The surface we looked at belonged to insect tropomyosin: two helical stretches, with a long strip of alanine, valine and leucine bordered by charged side chains. Our 69-residue minibinder covered it with two helices joined by a loop. Every structure and outcome here came from a prediction model, and none was checked by experiment.

The target sequence was: MDAIKKKMQAMKLEKDNAQDKADTCEGQAKDANLRADKVNEDVRDLVKKLAQVEGDLVATKNNLEQANKDLEEKEKSPPELCDRVFFKRLQAESEMAAQNRKVQLIEEDLERSEERSNTALTKLAEASEAAEEAKR

The binder started as: MSEEELIELFMEIVDDLGEIADRIKERVQSVLSDDDINNELKIRIIKKAMRHLELILIILEIIKEILNS

The predicted pose of the binder on its target:
Amino acid sequence: MDAIKKKMQAMKLEKDNAQDKADTCEGQAKDANLRADKVNEDVRDLVKKLAQVEGDLVATKNNLEQANKDLEEKEKSPPELCDRVFFKRLQAESEMAAQNRKVQLIEEDLERSEERSNTALTKLAEASEAAEEAKR
Amino acid sequence: MSEEELIELFMEIVDDLGEIADRIKERVQSVLSDDDINNELKIRIIKKAMRHLELILIILEIIKEILNS
């Protein structure tokens, strides 16, 4: 009787442990799925924002092209106007340099993050290969 | 490497990639709201961010398939 009770208790403990592992695995799979869904939503949102910004860029390029054609038709400007264009050009060049530096810093940060993601891919590939070797 | 150690490694990767994706989103939102950045530069940032998020998606989908098997 005591040996049978101990065996039944051990089998119950094994069953409870297996159920706890199954519950943990299900929760981990659910978490991974939720993260993938969030990233997918973010990508879809970015596609929409990209289309918006691309449209604005095309409109800006068309307006700039027309403005350049209008300037070519007005071949000579008064001297005062030439001085104002020169100073506006210097100001625009300084603003562009500041914009480029700001964007460069952001791109460097994104590039470092991309290297971390590629490292994660390498870790995944190595772990998958090690798991296949263990099963042989 | 044990099955438990493998799953723990996968969940560490999921957490890291989730944090990276959140950081990418915050950077892009910062760029989009910055009126001093012209649209050509905004497009360049968005395209880099989308390429990176798509990589993250591929990795997460692979892990999701493994965990559901």

A script chose the mutations, and each mutant was built on the running best, initially the starting design, and compared with it. Mutated positions always belong to the binder.

## Mutant 1

When Glu19Ile + Ile56Asn was introduced, predicted binding declined. Position 19 had only grazed target Arg35, but Ile56 had rested against target Val39. The binder shifted, and Asn56 instead met target Leu57 and hydrogen-bonded to target Ser117, while several first-helix contacts disappeared. A polar amide probably suited the nonpolar Val39 patch poorly.

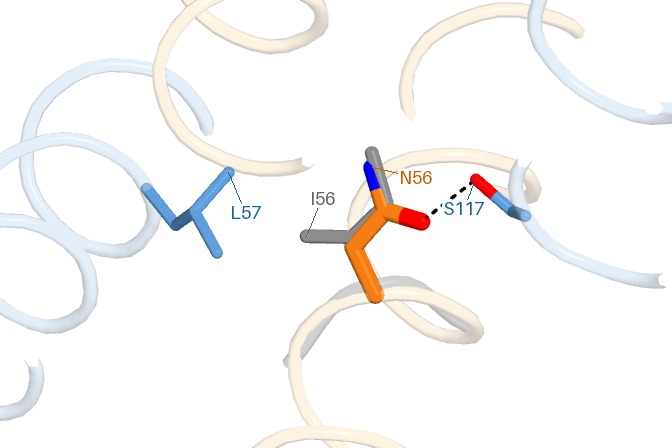
Ile56Asn near target Leu57 and Ser117, with the old binder laid onto the new pose; the old side chain is gray, the new one orange and target residues blue. Here and below, any dashes link polar atoms that lie close in one sampled model; the discussion ignores those that don't recur across predictions.

## Mutant 2

The predicted effect of Glu19Arg + Asn38Tyr on binding was strongly negative. In the loop, Asn38 had hydrogen-bonded to target Gln99, whereas Glu19 hardly reached the target. A bulky ring may have disturbed the loop, but the mutant could not be placed reliably, so the cause stayed uncertain.

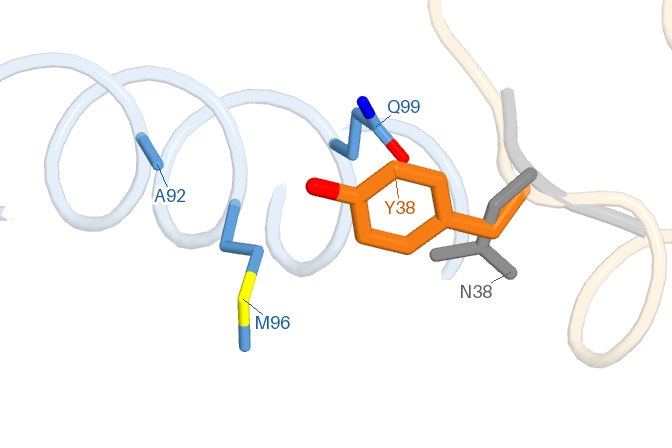
Asn38Tyr, laid onto the earlier design's pose, near target Ala92, Met96 and Gln99.

## Mutant 3

According to the prediction, Ile56Val + Leu57Asp bound about as well as the running best, which stayed in place. Valine, smaller but still nonpolar, kept the contact with target Val39. Asp57 also touched Val39 but gave up leucine's contacts with target Ala36 and Asn40, suggesting that those were dispensable.

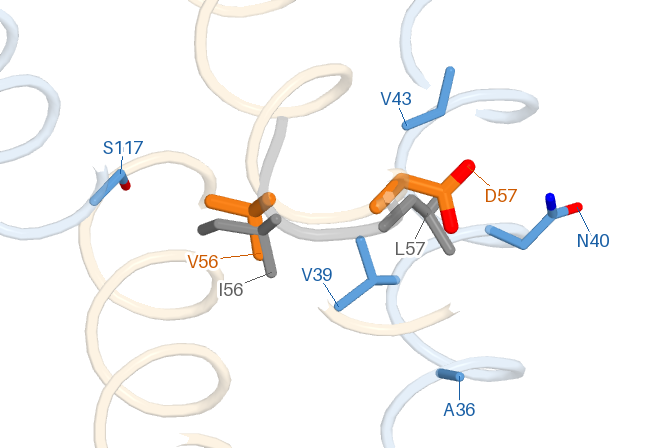
Ile56Val + Leu57Asp near target Ala36, Val39 and Asn40.

## Mutant 4

Our calculations indicated that Asn39Gln + Ile62Glu was roughly neutral toward complex formation, and it was not kept. The longer Gln39 retained target Val53 and Leu57 and added target Asp56. Glu62 still lay against target Leu124, presumably using the nonpolar stem of its side chain.

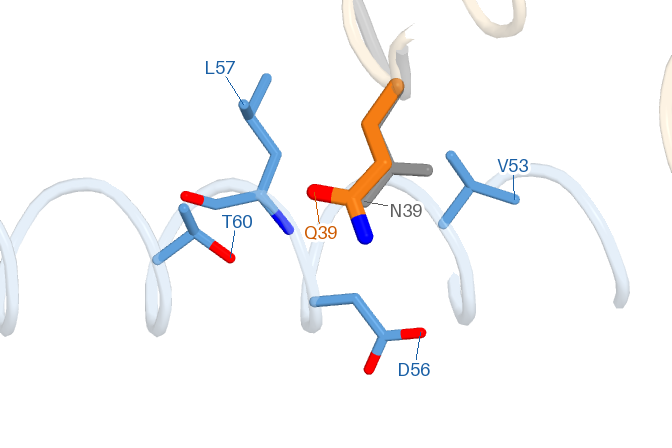
Asn39Gln beside target Val53, Asp56 and Leu57.

## Mutant 5

The expected effect of Leu17Ile + Ile37Val + Leu60Lys was much weaker binding. Leu17 had touched target Ser117, Ile37 target Lys102 and Val103, and Leu60 target Arg35 and Ala36. No trustworthy arrangement emerged for the mutant. Placing a positive lysine beside that arginine was one plausible cause, though the three mutations were never separated.

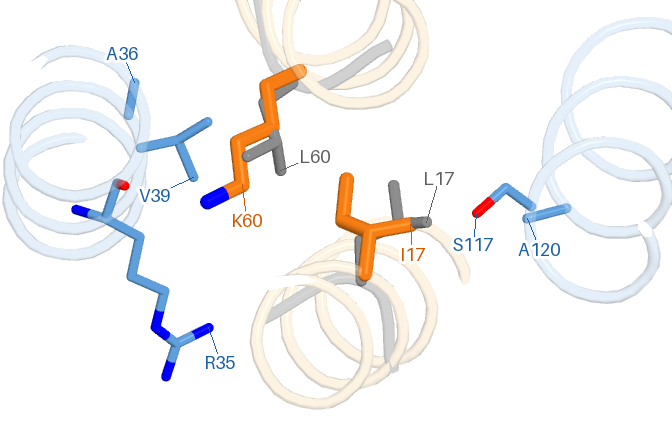
Leu17Ile + Leu60Lys with target Arg35, Ala36 and Ser117.

## Mutant 6

Ile20Leu + Arg27Gln was classified as about neutral for predicted affinity and was set aside. Leu20 kept target Arg116 and also reached target Ser113. Gln27 replaced a salt bridge to target Asp109 with a hydrogen bond and let go of target Leu110, so an uncharged polar partner seemed sufficient there.

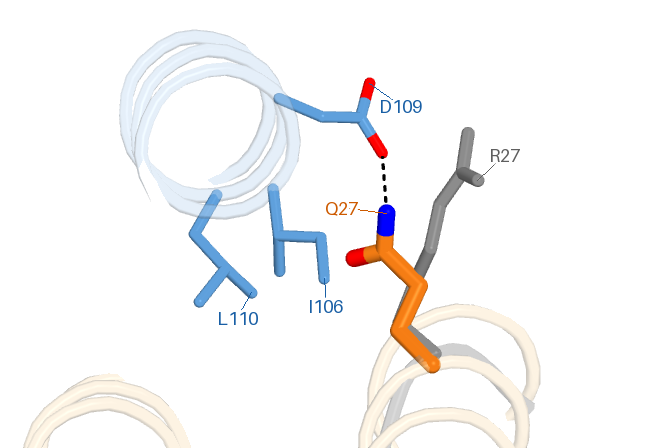
Arg27Gln near target Ile106, Asp109 and Leu110.

## Mutant 7

When Leu32Phe + Ile56Thr + Leu57Tyr went into the running best, computed binding fell. Phe32 kept target Lys49 and added target Val53. However, Thr56 only brushed target Val39, and Tyr57 lost that residue altogether. As with the first mutant, loosening the nonpolar cover over Val39 may have been costly.

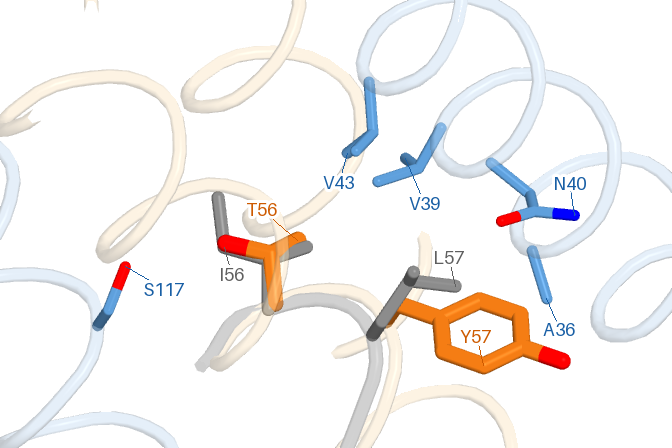
Ile56Thr + Leu57Tyr around target Ala36, Val39, Asn40 and Ser117.

## Mutant 8

The modelled effect of Val14Tyr + Arg27Met + Ile62Val on binding was negative. Tyr14 kept valine's contacts and added hydrogen bonds to the target backbone at Ala32 and Ala36. Met27 touched target Asp109 but could not pair with its charge, and the shorter Val62 scarcely reached target Leu124. These losses may have outweighed the new bonds.

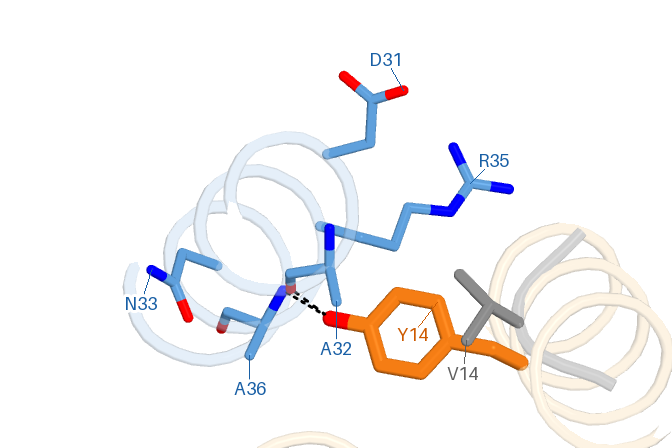
Val14Tyr beside target Ala32, Arg35 and Ala36.

## Mutant 9

According to the prediction, Leu6His + Gln29Glu bound better, and it became the running best. His6 kept leucine's contact with target Ala127 and extended to target Ala131. Position 29, previously without a steady partner, formed a salt bridge with target Lys49, despite sitting near negative target Asp45. Either the longer footprint or the new charge pair could have helped.

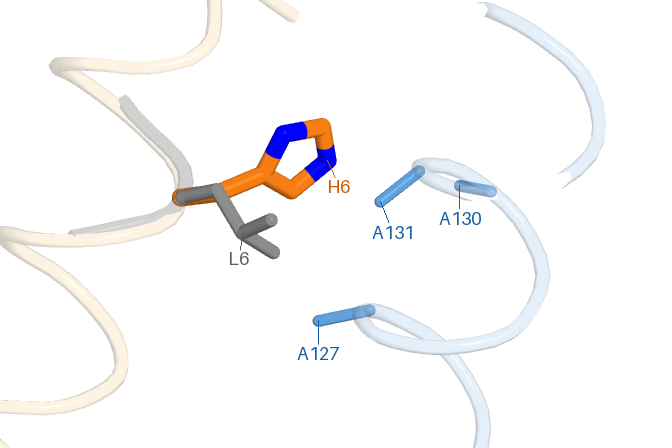
Leu6His with target Ala127, Ala130 and Ala131.

## Mutant 10

Our calculations indicated that Lys48His + Leu53Trp strongly disfavored complex formation. His48 kept target Leu110 but lost target Glu107. Leu53 had sat on target Val39 and Val43, whereas tryptophan left Val39 and spread over target Asp42, Val43 and Leu46. The large ring may have fitted this strip badly, although removing a positive charge near Glu107 could also have mattered.

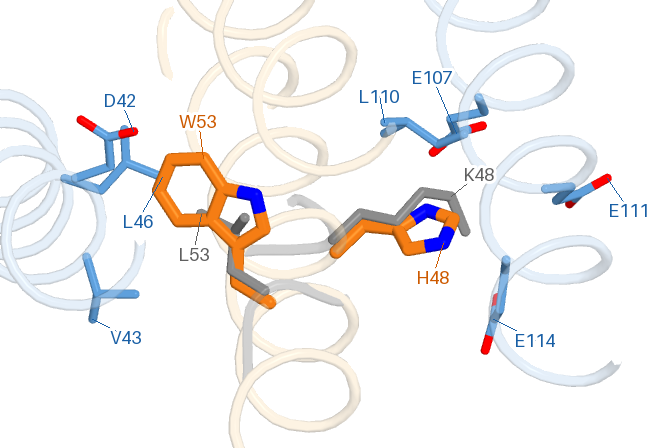
Lys48His + Leu53Trp near target Asp42, Val43, Leu46, Glu107 and Leu110.

## Mutant 11

With Arg27Lys + Val28Ile, binding was expected to get neither clearly stronger nor weaker, and the running best stood. Both mutations conserved the chemistry. Lys27 still touched target Ile106 and paired with target Asp109, while Ile28 leaned on target Leu46 as valine had.

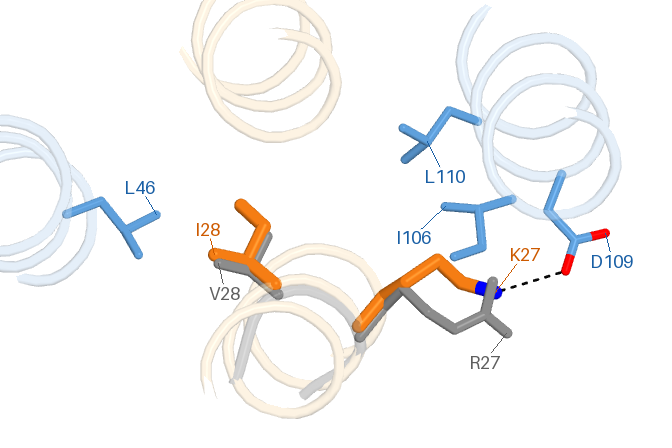
Arg27Lys + Val28Ile with target Leu46, Ile106 and Asp109.

## Mutant 12

Asn39Asp + Lys47Arg was classified as affinity-enhancing in the prediction and was carried forward. Asp39 stayed on target Val53 and Leu57, now close to the like charge of target Asp56. Arg47 reproduced lysine's contact with target Leu50 and its salt bridge to target Glu54. The contacts did not explain the gain.

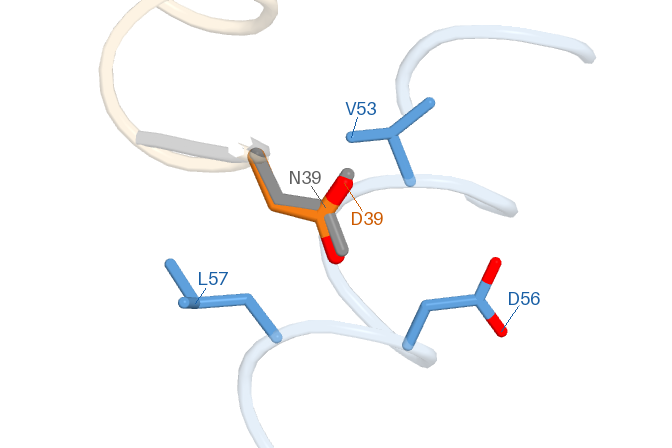
Asn39Asp beside target Val53, Asp56 and Leu57.

## Mutant 13

When Asn38Ser + Met50Leu was introduced, predicted binding held about steady, and neither mutation was kept. Small, polar serine preserved the hydrogen bonds to target Gln99. The new leucine stayed on target Leu46 and Val47 and traded target Leu50 for target Val43, one nonpolar neighbour for another.

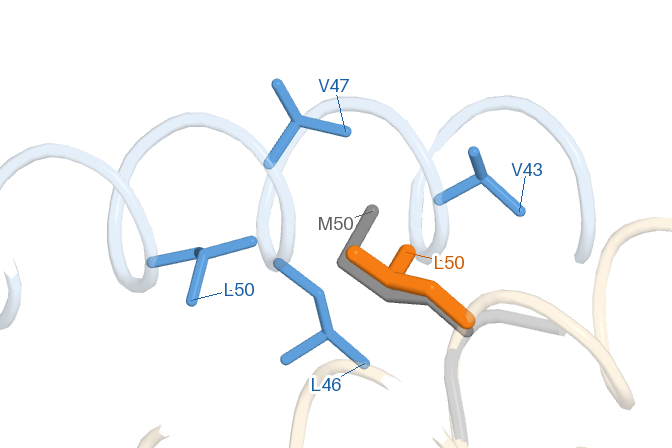
Met50Leu among target Val43, Leu46, Val47 and Leu50.

## Mutant 14

The computed effect of Ile37Leu + Leu41Lys on binding was negative. Leu37 held target Lys102 but lost target Val103. Lys41 kept target Gln99 and Val103 and added hydrogen bonds to target Gln99 and Asn100. Those bonds perhaps failed to repay the cost of thinner packing and a new charge beside Val103.

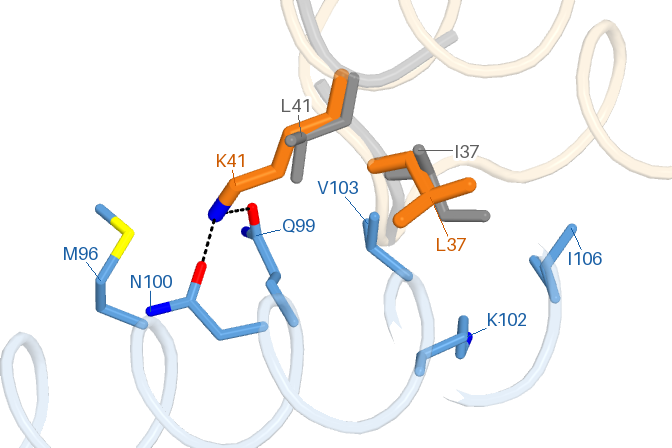
Ile37Leu + Leu41Lys near target Gln99, Asn100, Lys102 and Val103.

## Mutant 15

According to the prediction, Val31Ile + Glu40Leu + Ile63Val bound worse than the running best. Ile31 and Val63 retained their respective target partners, Ile106 and Leu124. Leu40 still touched target Leu57 but could not form glutamate's salt bridge to target Lys61. That was the clearest local loss, though not necessarily the cause.

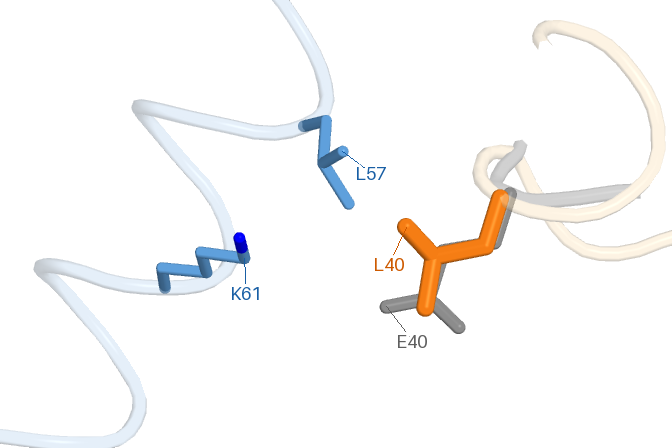
Glu40Leu with target Leu57 and Lys61.

## Mutant 16

Our calculations indicated that Ile24Val + Met50Ile + Lys64Ile favored complex formation, making it the running best. Val24 settled against target Leu110, which isoleucine had only skimmed. Ile50 kept methionine's target partners, Leu46, Val47 and Leu50. Ile64 gave up a hydrogen bond to target Asn33 but lay against both it and target Ala32. Snugger nonpolar packing was a plausible reason, though no single mutation could take the credit.

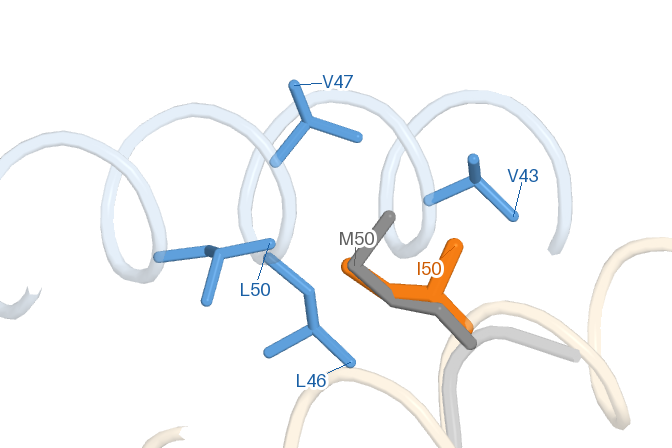
Met50Ile among target Val43, Leu46, Val47 and Leu50.

## Mutant 17

The expected effect of His52Asn + Leu57Gln was little change in binding, so the running best remained. His52 had touched target Ser113, Glu114 and Ser117, hydrogen-bonding to the last; asparagine held only Glu114, bonding to its backbone. Gln57 left target Ala36 and Val39 and hydrogen-bonded to target Asn40. The new polar bonds may have offset the lost contacts.

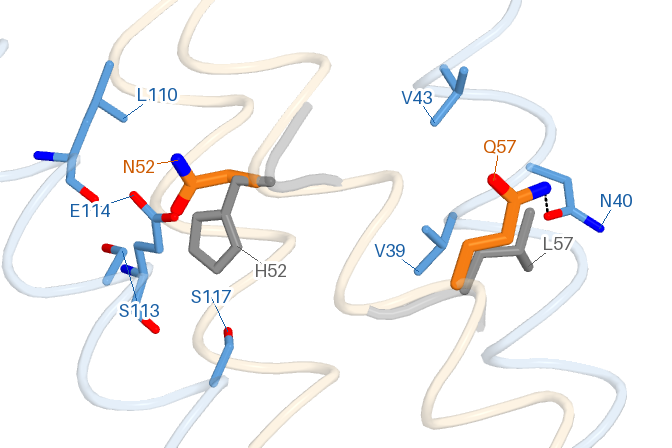
His52Asn + Leu57Gln near target Val39, Asn40, Glu114 and Ser117.

## Mutant 18

Asp39Leu + His52Asn was classified as roughly neutral for computed affinity and was not adopted. Leu39 lay against target Val53, Asp56 and Leu57 without aspartate's like-charge pairing, and Asn52 again bonded to the backbone of target Glu114. Position 39 therefore did not seem to require a negative charge.

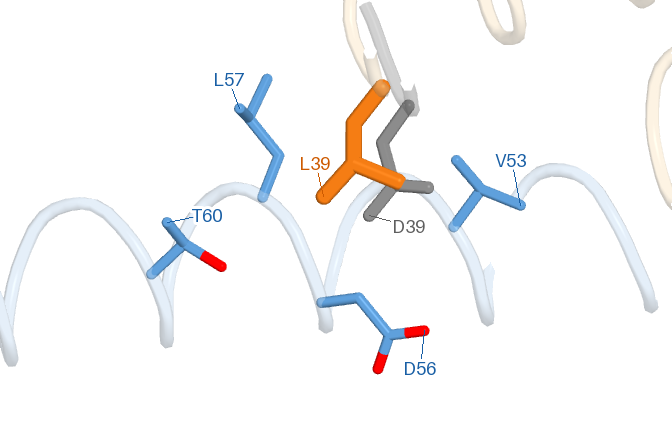
Asp39Leu beside target Val53, Asp56 and Leu57.

## The overall best design

Mutant 16 was the best design, with far better predicted binding than the start and a confidently modelled interface. It carried Leu6His + Ile24Val + Gln29Glu + Asn39Asp + Lys47Arg + Met50Ile + Lys64Ile.

Its sequence was: MSEEEHIELFMEIVDDLGEIADRVKERVESVLSDDDINDELKIRIIRKAIRHLELILIILEIIIEILNS

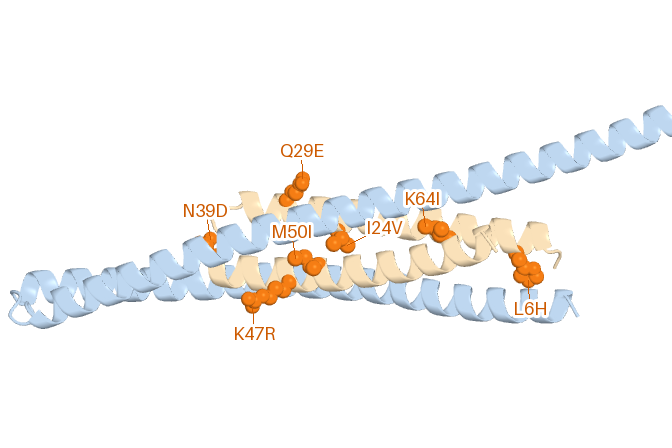
The whole final complex, with the target pale blue, the binder pale orange and side chains that differ from the start as orange spheres.

So what did this target want from a binder? The predictions favored medium-sized aliphatic side chains along its nonpolar strip. Binder positions 28, 43, 46, 50, 53 and 56 covered the target from Val39 to Leu57. On the other stretch, binder positions 24, 31, 41 and 45 covered target Val103, Ile106 and Leu110, while binder Phe10, Ile13, Ile62 and Ile63 gathered around target Leu124. The favored design also reached target alanines through His6 and Ile64.

Along the edges, it paired opposite charges: binder Glu29 with target Lys49, binder Arg47 with target Glu54, and binder Arg27 with target Asp109, although lysine or glutamine also served at 27. A small polar residue at binder position 38 held target Gln99, and binder positions 39, 52 and 57 tolerated some variety.

The predictions disfavored mutants with polar residues at binder position 56, large rings at 38 or 53, lysine at 41 or 60, or nonpolar replacements for the charges at 27 or 40. Each of these came with other mutations, so they remain inferences about what to avoid. Extra hydrogen bonds did not guarantee a gain, and the favored designs kept the nonpolar strip covered while making modest changes along it.